# Side-chain recognition between a nanobody and a DUF3343 protein

The target is a DUF3343 domain-containing protein from Dehalobacterium formicoaceticum.

Target sequence: MTLENSYCVVIACGNTHVAMKVQKILNERGFNVFMMPTLRKIAAGCGLSIRFSSDELSNIQKSVYEMSIEPSLHQFYKVETNMGKYKVSQIG

Starting nanobody: DVQLVESGGGSVQAGGSLRLSCAASGRTSSLDAMAWFRQAPGKEREFVVAIFWFLGLTSYADSVKGRFTISVDNAKDTVYLQMNSLKPEDTAVYYCAAREETDGDDDTYDYWGLGTQVTVSS

Modelled complex:
Amino acid sequence: MTLENSYCVVIACGNTHVAMKVQKILNERGFNVFMMPTLRKIAAGCGLSIRFSSDELSNIQKSVYEMSIEPSLHQFYKVETNMGKYKVSQIG
Amino acid sequence: DVQLVESGGGSVQAGGSLRLSCAASGRTSSLDAMAWFRQAPGKEREFVVAIFWFLGLTSYADSVKGRFTISVDNAKDTVYLQMNSLKPEDTAVYYCAAREETDGDDDTYDYWGLGTQVTVSS
Repeated sequence: MTLENSYCVVIACGNTHVAMKVQKILNERGFNVFMMPTLRKIAAGCGLSIRFSSDELSNIQKSVYEMSIEPSLHQFYKVETNMGKYKVSQIG
Repeated sequence: DVQLVESGGGSVQAGGSLRLSCAASGRTSSLDAMAWFRQAPGKEREFVVAIFWFLGLTSYADSVKGRFTISVDNAKDTVYLQMNSLKPEDTAVYYCAAREETDGDDDTYDYWGLGTQVTVSS
């Protein structure tokens, strides 16, 4: 699936166990999320991240909060594309 | 260590279509984006479209939105550019380009094909 001139949201996780747990639970809850390599622009502690459409941000943030994972182990980032490059900014 | 080969260029009348291909070979697993650029005589090279592998996103220049579509053949490491409703202004050499992921704000694409000529006559 390709998204023209859109942005996505990425959850950078502190370790692989957290990344796998978050992806599994979000998929089980019906969210459309995908595992991806952590972007090098994100100086995270683990090489796996979870991407999803910005449309689901509020509900996914709520769902992740309910997992009772230590807050420092997940960070949300907005990734925007522009003319052959992308920009990363931390959110929420 | 990555080589890009374009094909599919040619001449077509305005309103016509062409499909460009870019075959990538070598150490392609580290690429995070592939893109098409074009350059008309006497003009600066301009961005046409990119696909970002890890993000699953595409980005089109405004001048080609709705007319051009980028697609991929994962089995062959090939990227396609379907160009519909072609205009004389689309006449240019089209270059396939690719880049590896960086941690900086580098706009530079590291790997380039030799280009394929597209000529659209009125």

Residues are numbered sequentially along each chain, without an antibody numbering scheme. All structures and outcomes here are computed, and none has been checked by experiment.

The nanobody's CDR2 lies against the target's strands: F52 meets target T81 and G84 through Y86, F54 meets P37, and L55 and L57 cover a largely nonpolar patch including C8, M36 and V79. Acidic CDR3 residues face target R40, K41 and K85, while framework F47 rests on the target's M83–G84 loop.

## 1. A50H and R99L

Binder A50, in CDR2, grazes target G84, and R99, in CDR3, grazes G84 through Y86. The mutant ranks lower than the start. H50 hydrogen-bonds to target T81 and G84, and L99 meets Y86, but binder L55 loses Y86. The bulkier histidine may disturb the neighboring fit.

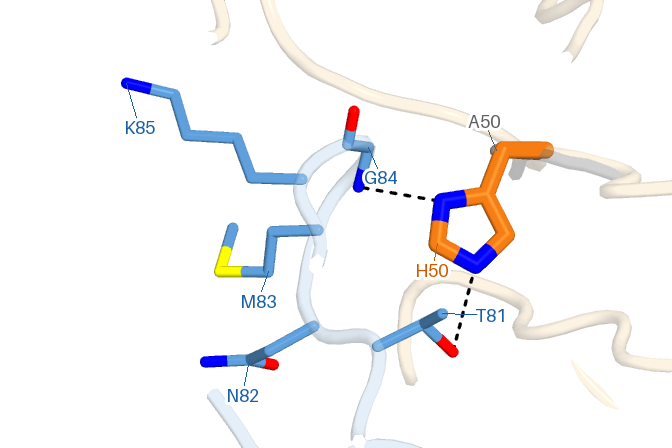
A50H near target T81, N82 and G84, with the old side chain gray, the new one orange and target residues blue. Each close-up shows one of several predicted models, with close polar atoms joined by dashes; the description keeps to bonds found in a majority of the models.

## 2. F52R and L57R

Binder F52 covers target T81 and G84 through Y86, while L57 contacts C8 and T81. The pair is strongly disfavored by the calculation. No reliable binding arrangement emerges, plausibly because charged groups replace hydrophobic ones that the target shields from water.

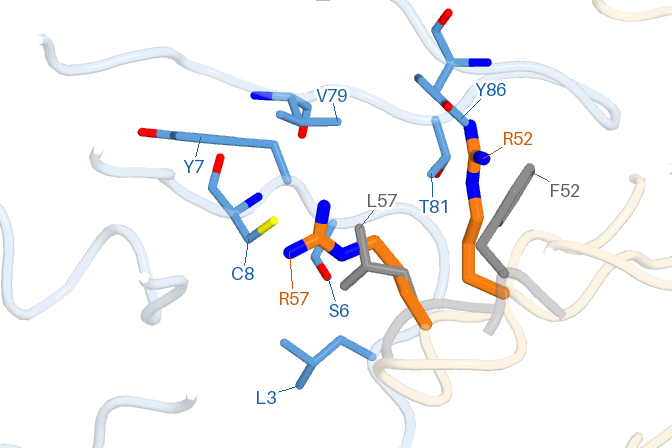
F52R and L57R laid onto the earlier design's pose, near target C8, T81 and Y86.

## 3. L55W, S59L, R99Q and D103Q

Binder L55 nestles among target M36, L39, V79 and Y86, and D103 contacts R40. S59 and R99 only brush the target's T81–Y86 stretch. Predicted affinity decreases sharply, and the model cannot place the binder with confidence. Tryptophan may overfill the leucine's site, though any of the mutations could contribute.

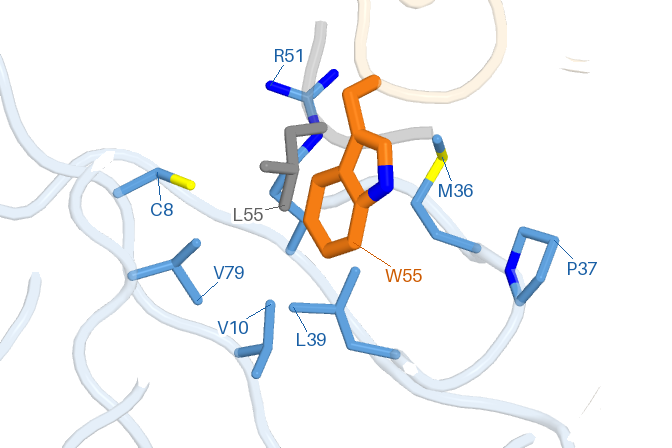
L55W beside target C8, M36, L39 and V79.

## 4. S59G and Y109F

Binder S59 skims target T81 through M83, and CDR3's Y109 hydrogen-bonds to the G84 backbone. This mutant is a poorer predicted binder. The nanobody repositions, G59 makes no lasting contact, and F109 touches G84 without the hydrogen bond. Removing the hydroxyls may loosen the hold on this loop.

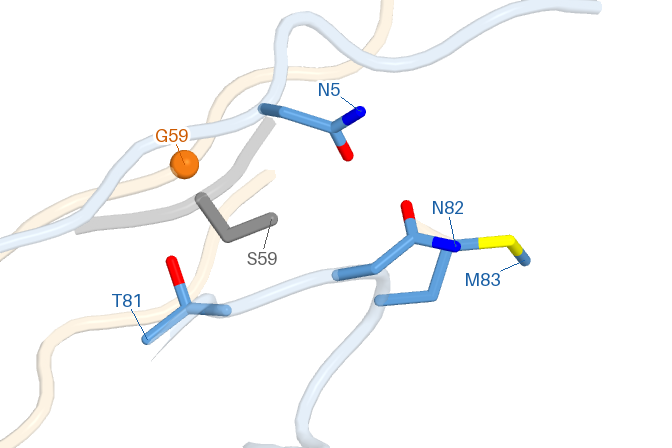
S59G near target T81, N82 and M83.

## 5. F52Y, W53L, F54W and E101D

Binder F52 lies on target T81 and G84 through Y86, W53 has no stable contact, F54 meets P37, and E101 contacts L39 and R40. Predicted affinity increases, and all four mutations are carried forward.

Y52 keeps the ring contacts and adds hydrogen bonds to the target backbone at G84 and K85. The larger W54 extends to L39, while L53 remains uninvolved. The shorter D101 retains the bond to R40's backbone and adds one to Y86. Keeping each contact's character while refining its reach probably helps, but no single mutation can be credited.

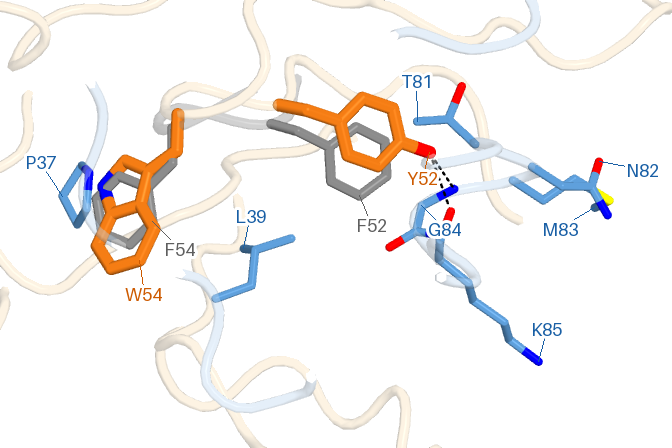
F52Y and F54W with target P37, L39, G84 and K85.

## 6. T58N

Binder T58, in CDR2, touches target T2. The mutation is predicted to be tolerated, ranking about level with the best design so far, and is not kept. N58 gives up the contact, suggesting that it contributes little.

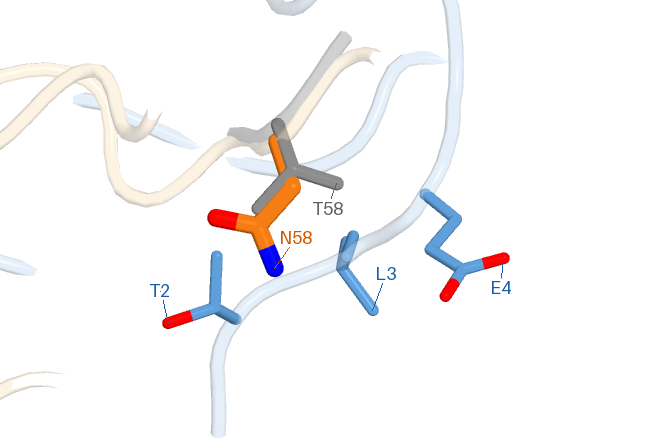
T58N beside target T2, L3 and E4.

## 7. L55M and D101N

Binder L55 contacts target C8, M36, V79 and Y86, and its backbone bonds to R51. D101 hydrogen-bonds to R40 and Y86. The mutant ranks far lower. M55 loses M36 and the R51 bond, while N101 bonds to the T38 and R40 backbone but releases Y86. Even these conservative substitutions may upset the match of shape or charge.

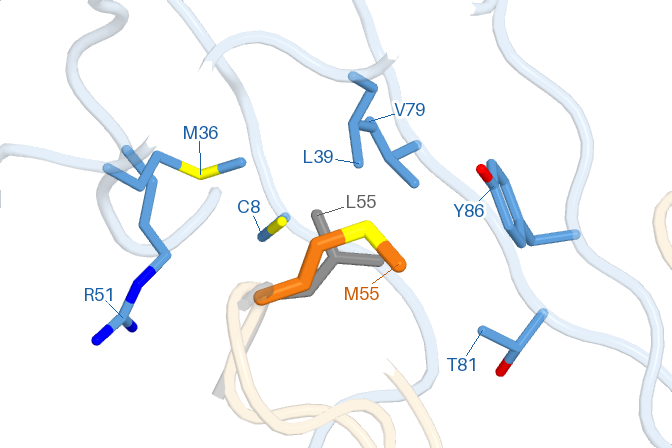
L55M among target C8, M36, R51 and V79.

## 8. I51Y, Y52L, L55Q and R99L

Binder I51 touches target T2, Y52 bonds to G84 and K85, L55 occupies the nonpolar patch, and R99 brushes G84 through Y86. The combination is predicted to be highly damaging. The binder settles differently: Y51 is disengaged, L52 lacks the hydrogen bonds, Q55 loses C8 and V79, and L99 meets K85. Losing a ring and putting an amide on a hydrophobic surface are both plausible costs.

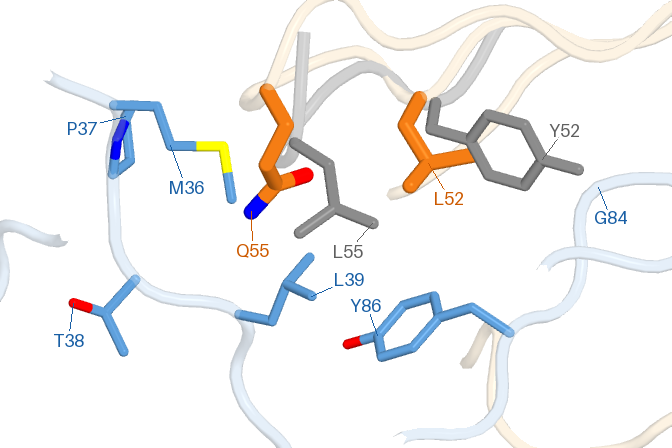
L55Q and Y52L near target M36, L39 and Y86, with the old binder laid onto the new pose.

## 9. Y52V, G56I, R99P and D107E

Binder Y52 spans target T81 and G84 through Y86, and D107 contacts K85. G56 lies lightly against T2, L3 and R51, as R99 does against G84 through Y86. The result is a much poorer predicted binder. In an altered orientation, V52 retains only Y86, I56 and P99 make no persistent contact, and E107 just grazes K85. Valine is probably too small to replace the ring, and proline may distort CDR3.

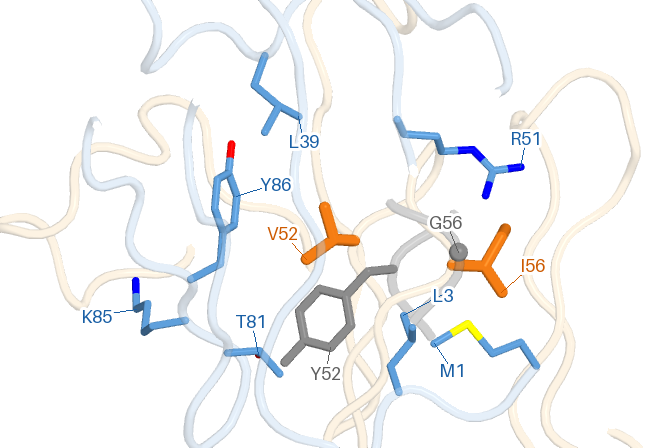
Y52V and G56I near target R51, T81 and Y86.

## 10. Y52E and T102L

Binder Y52 bonds to the target backbone at G84 and K85, while T102 skirts R40 and K41. The calculation strongly disfavors the mutant and finds no dependable arrangement. Glutamate offers no aromatic face, a likely problem, although T102L may share responsibility.

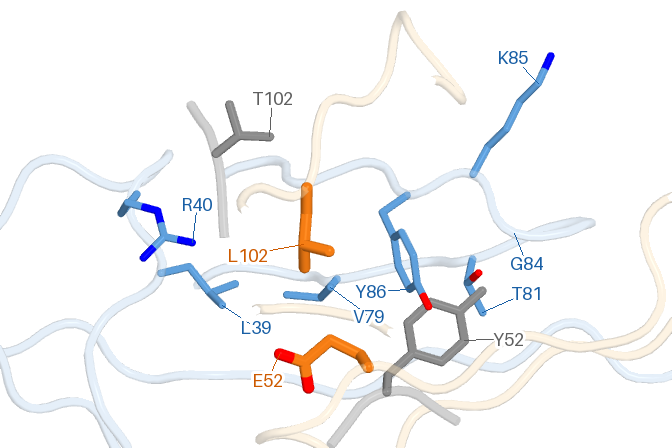
Y52E and T102L with target R40, K41, G84 and Y86.

## 11. D101K

Binder D101 contacts target L39 and hydrogen-bonds to R40 and Y86. Predicted affinity decreases. K101 disengages, and binder W54 loses L39. Lysine cannot accept hydrogen bonds through its side chain, and its charge probably suits the neighborhood of target R40 poorly.

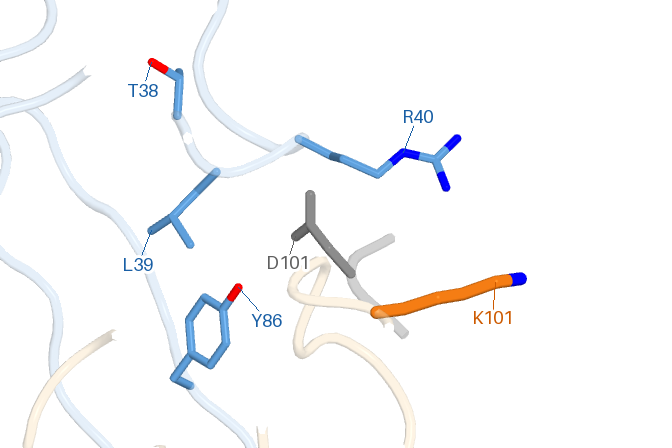
D101K beside target L39, R40 and Y86.

## 12. G56R and D106G

Binder G56 only brushes target T2, L3 and R51, and CDR3's D106 has no consistent contact. The pair is predicted to be advantageous, and both mutations are retained. R56 lies against target F34 and R51, G106 grazes K41 and Y86, and binder W54 gains M36, although some hydrogen bonds and a salt bridge disappear elsewhere. Arginine's flat guanidinium group can stack on aromatic rings and other arginines, which may explain the gain; glycine's flexibility could also contribute.

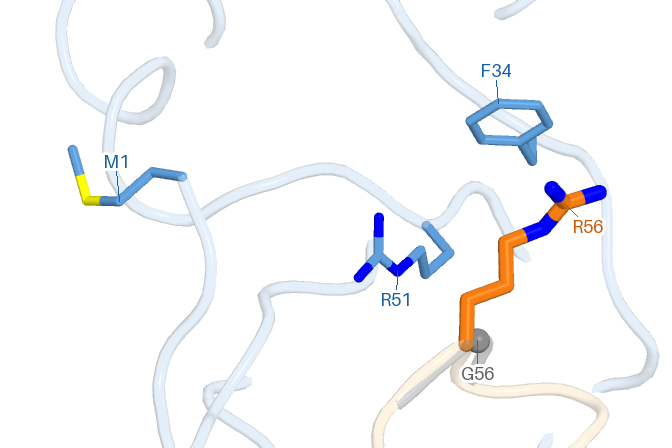
G56R beside target F34 and R51.

## 13. L55K

Binder L55 sits against target C8, M36 and V79. This single mutation is predicted to be severely damaging, leaving the complex without a trustworthy model. Burying a charge among nonpolar side chains is the likely penalty.

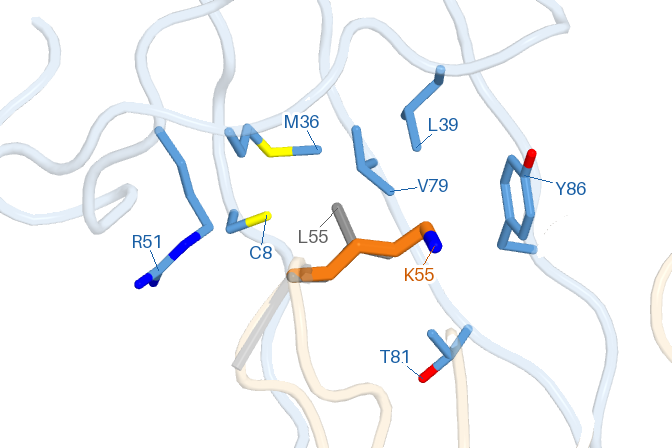
L55K among target C8, M36 and V79.

## 14. D103Q

Binder D103 now makes only glancing contact with target R40. The mutant ranks higher and becomes the best design so far. Q103 has no stable target contact, and binder Y52 loses its bond to K85, so the contacts do not explain the gain. The result suggests that the other mutations were responsible for the drop in mutant 3.

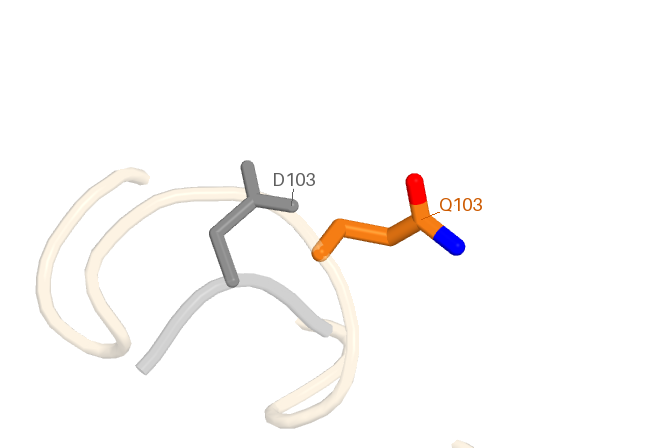
D103Q, with no target residue close enough to be drawn.

## 15. A50L

Binder A50 lightly touches target G84. Predicted affinity decreases steeply. L50 presses against G84, the nanobody moves, and binder F47 and Y52 both lose that glycine. As with histidine in mutant 1, a large side chain seems to crowd this spot.

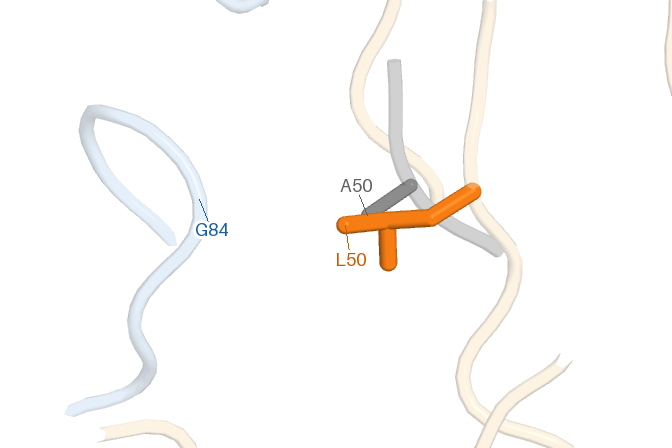
A50L beside target G84.

## 16. S59I and D101T

Binder S59 skims target E4 and N82 through G84, while D101 contacts L39 and bonds to R40 and Y86. The mutant ranks much lower, and its placement is uncertain. Isoleucine may crowd the target loop, and threonine lacks aspartate's carboxylate; their effects cannot be separated.

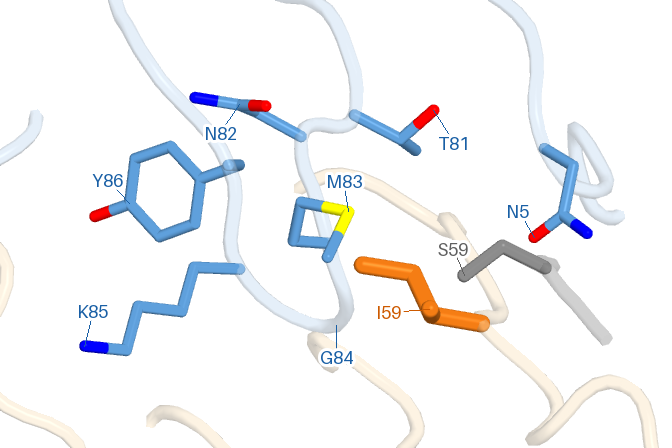
S59I near target N82, M83 and G84.

## What this target wants

Mutant 14 is the best design overall, ranking far above the start with a confidently modelled interface. It carries F52Y, W53L, F54W, G56R, E101D, D103Q and D106G.

Final sequence: DVQLVESGGGSVQAGGSLRLSCAASGRTSSLDAMAWFRQAPGKEREFVVAIYLWLRLTSYADSVKGRFTISVDNAKDTVYLQMNSLKPEDTAVYYCAAREDTQGDGDTYDYWGLGTQVTVSS

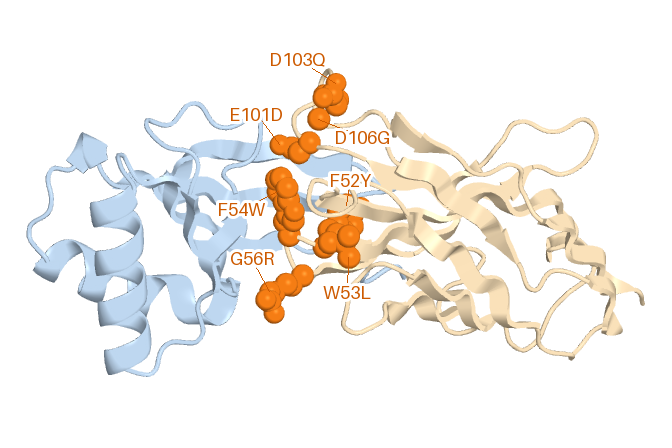
The final complex, with the target pale blue, the binder pale orange and side chains that differ from the start as orange spheres.

The predictions favor an aromatic and hydrophobic CDR2: Y52 against target T81 and G84, W54 over M36, P37 and L39, and leucines at 55 and 57 around C8. Beside these, R56 reaches target F34 and R51. In CDR3 they favor a short acid at 101, bonding to target R40 and Y86, and glutamine over aspartate at 103. Binder F47, R99 and Y109 meet target G84, and D107 pairs with K41, though their individual contributions remain unresolved.

The clearest changes to avoid, as modelled, are lysine at 55 or 101 and bulk at 50. Loss of the ring at 52 and replacement of S59 also accompany lower rankings, but always alongside other mutations.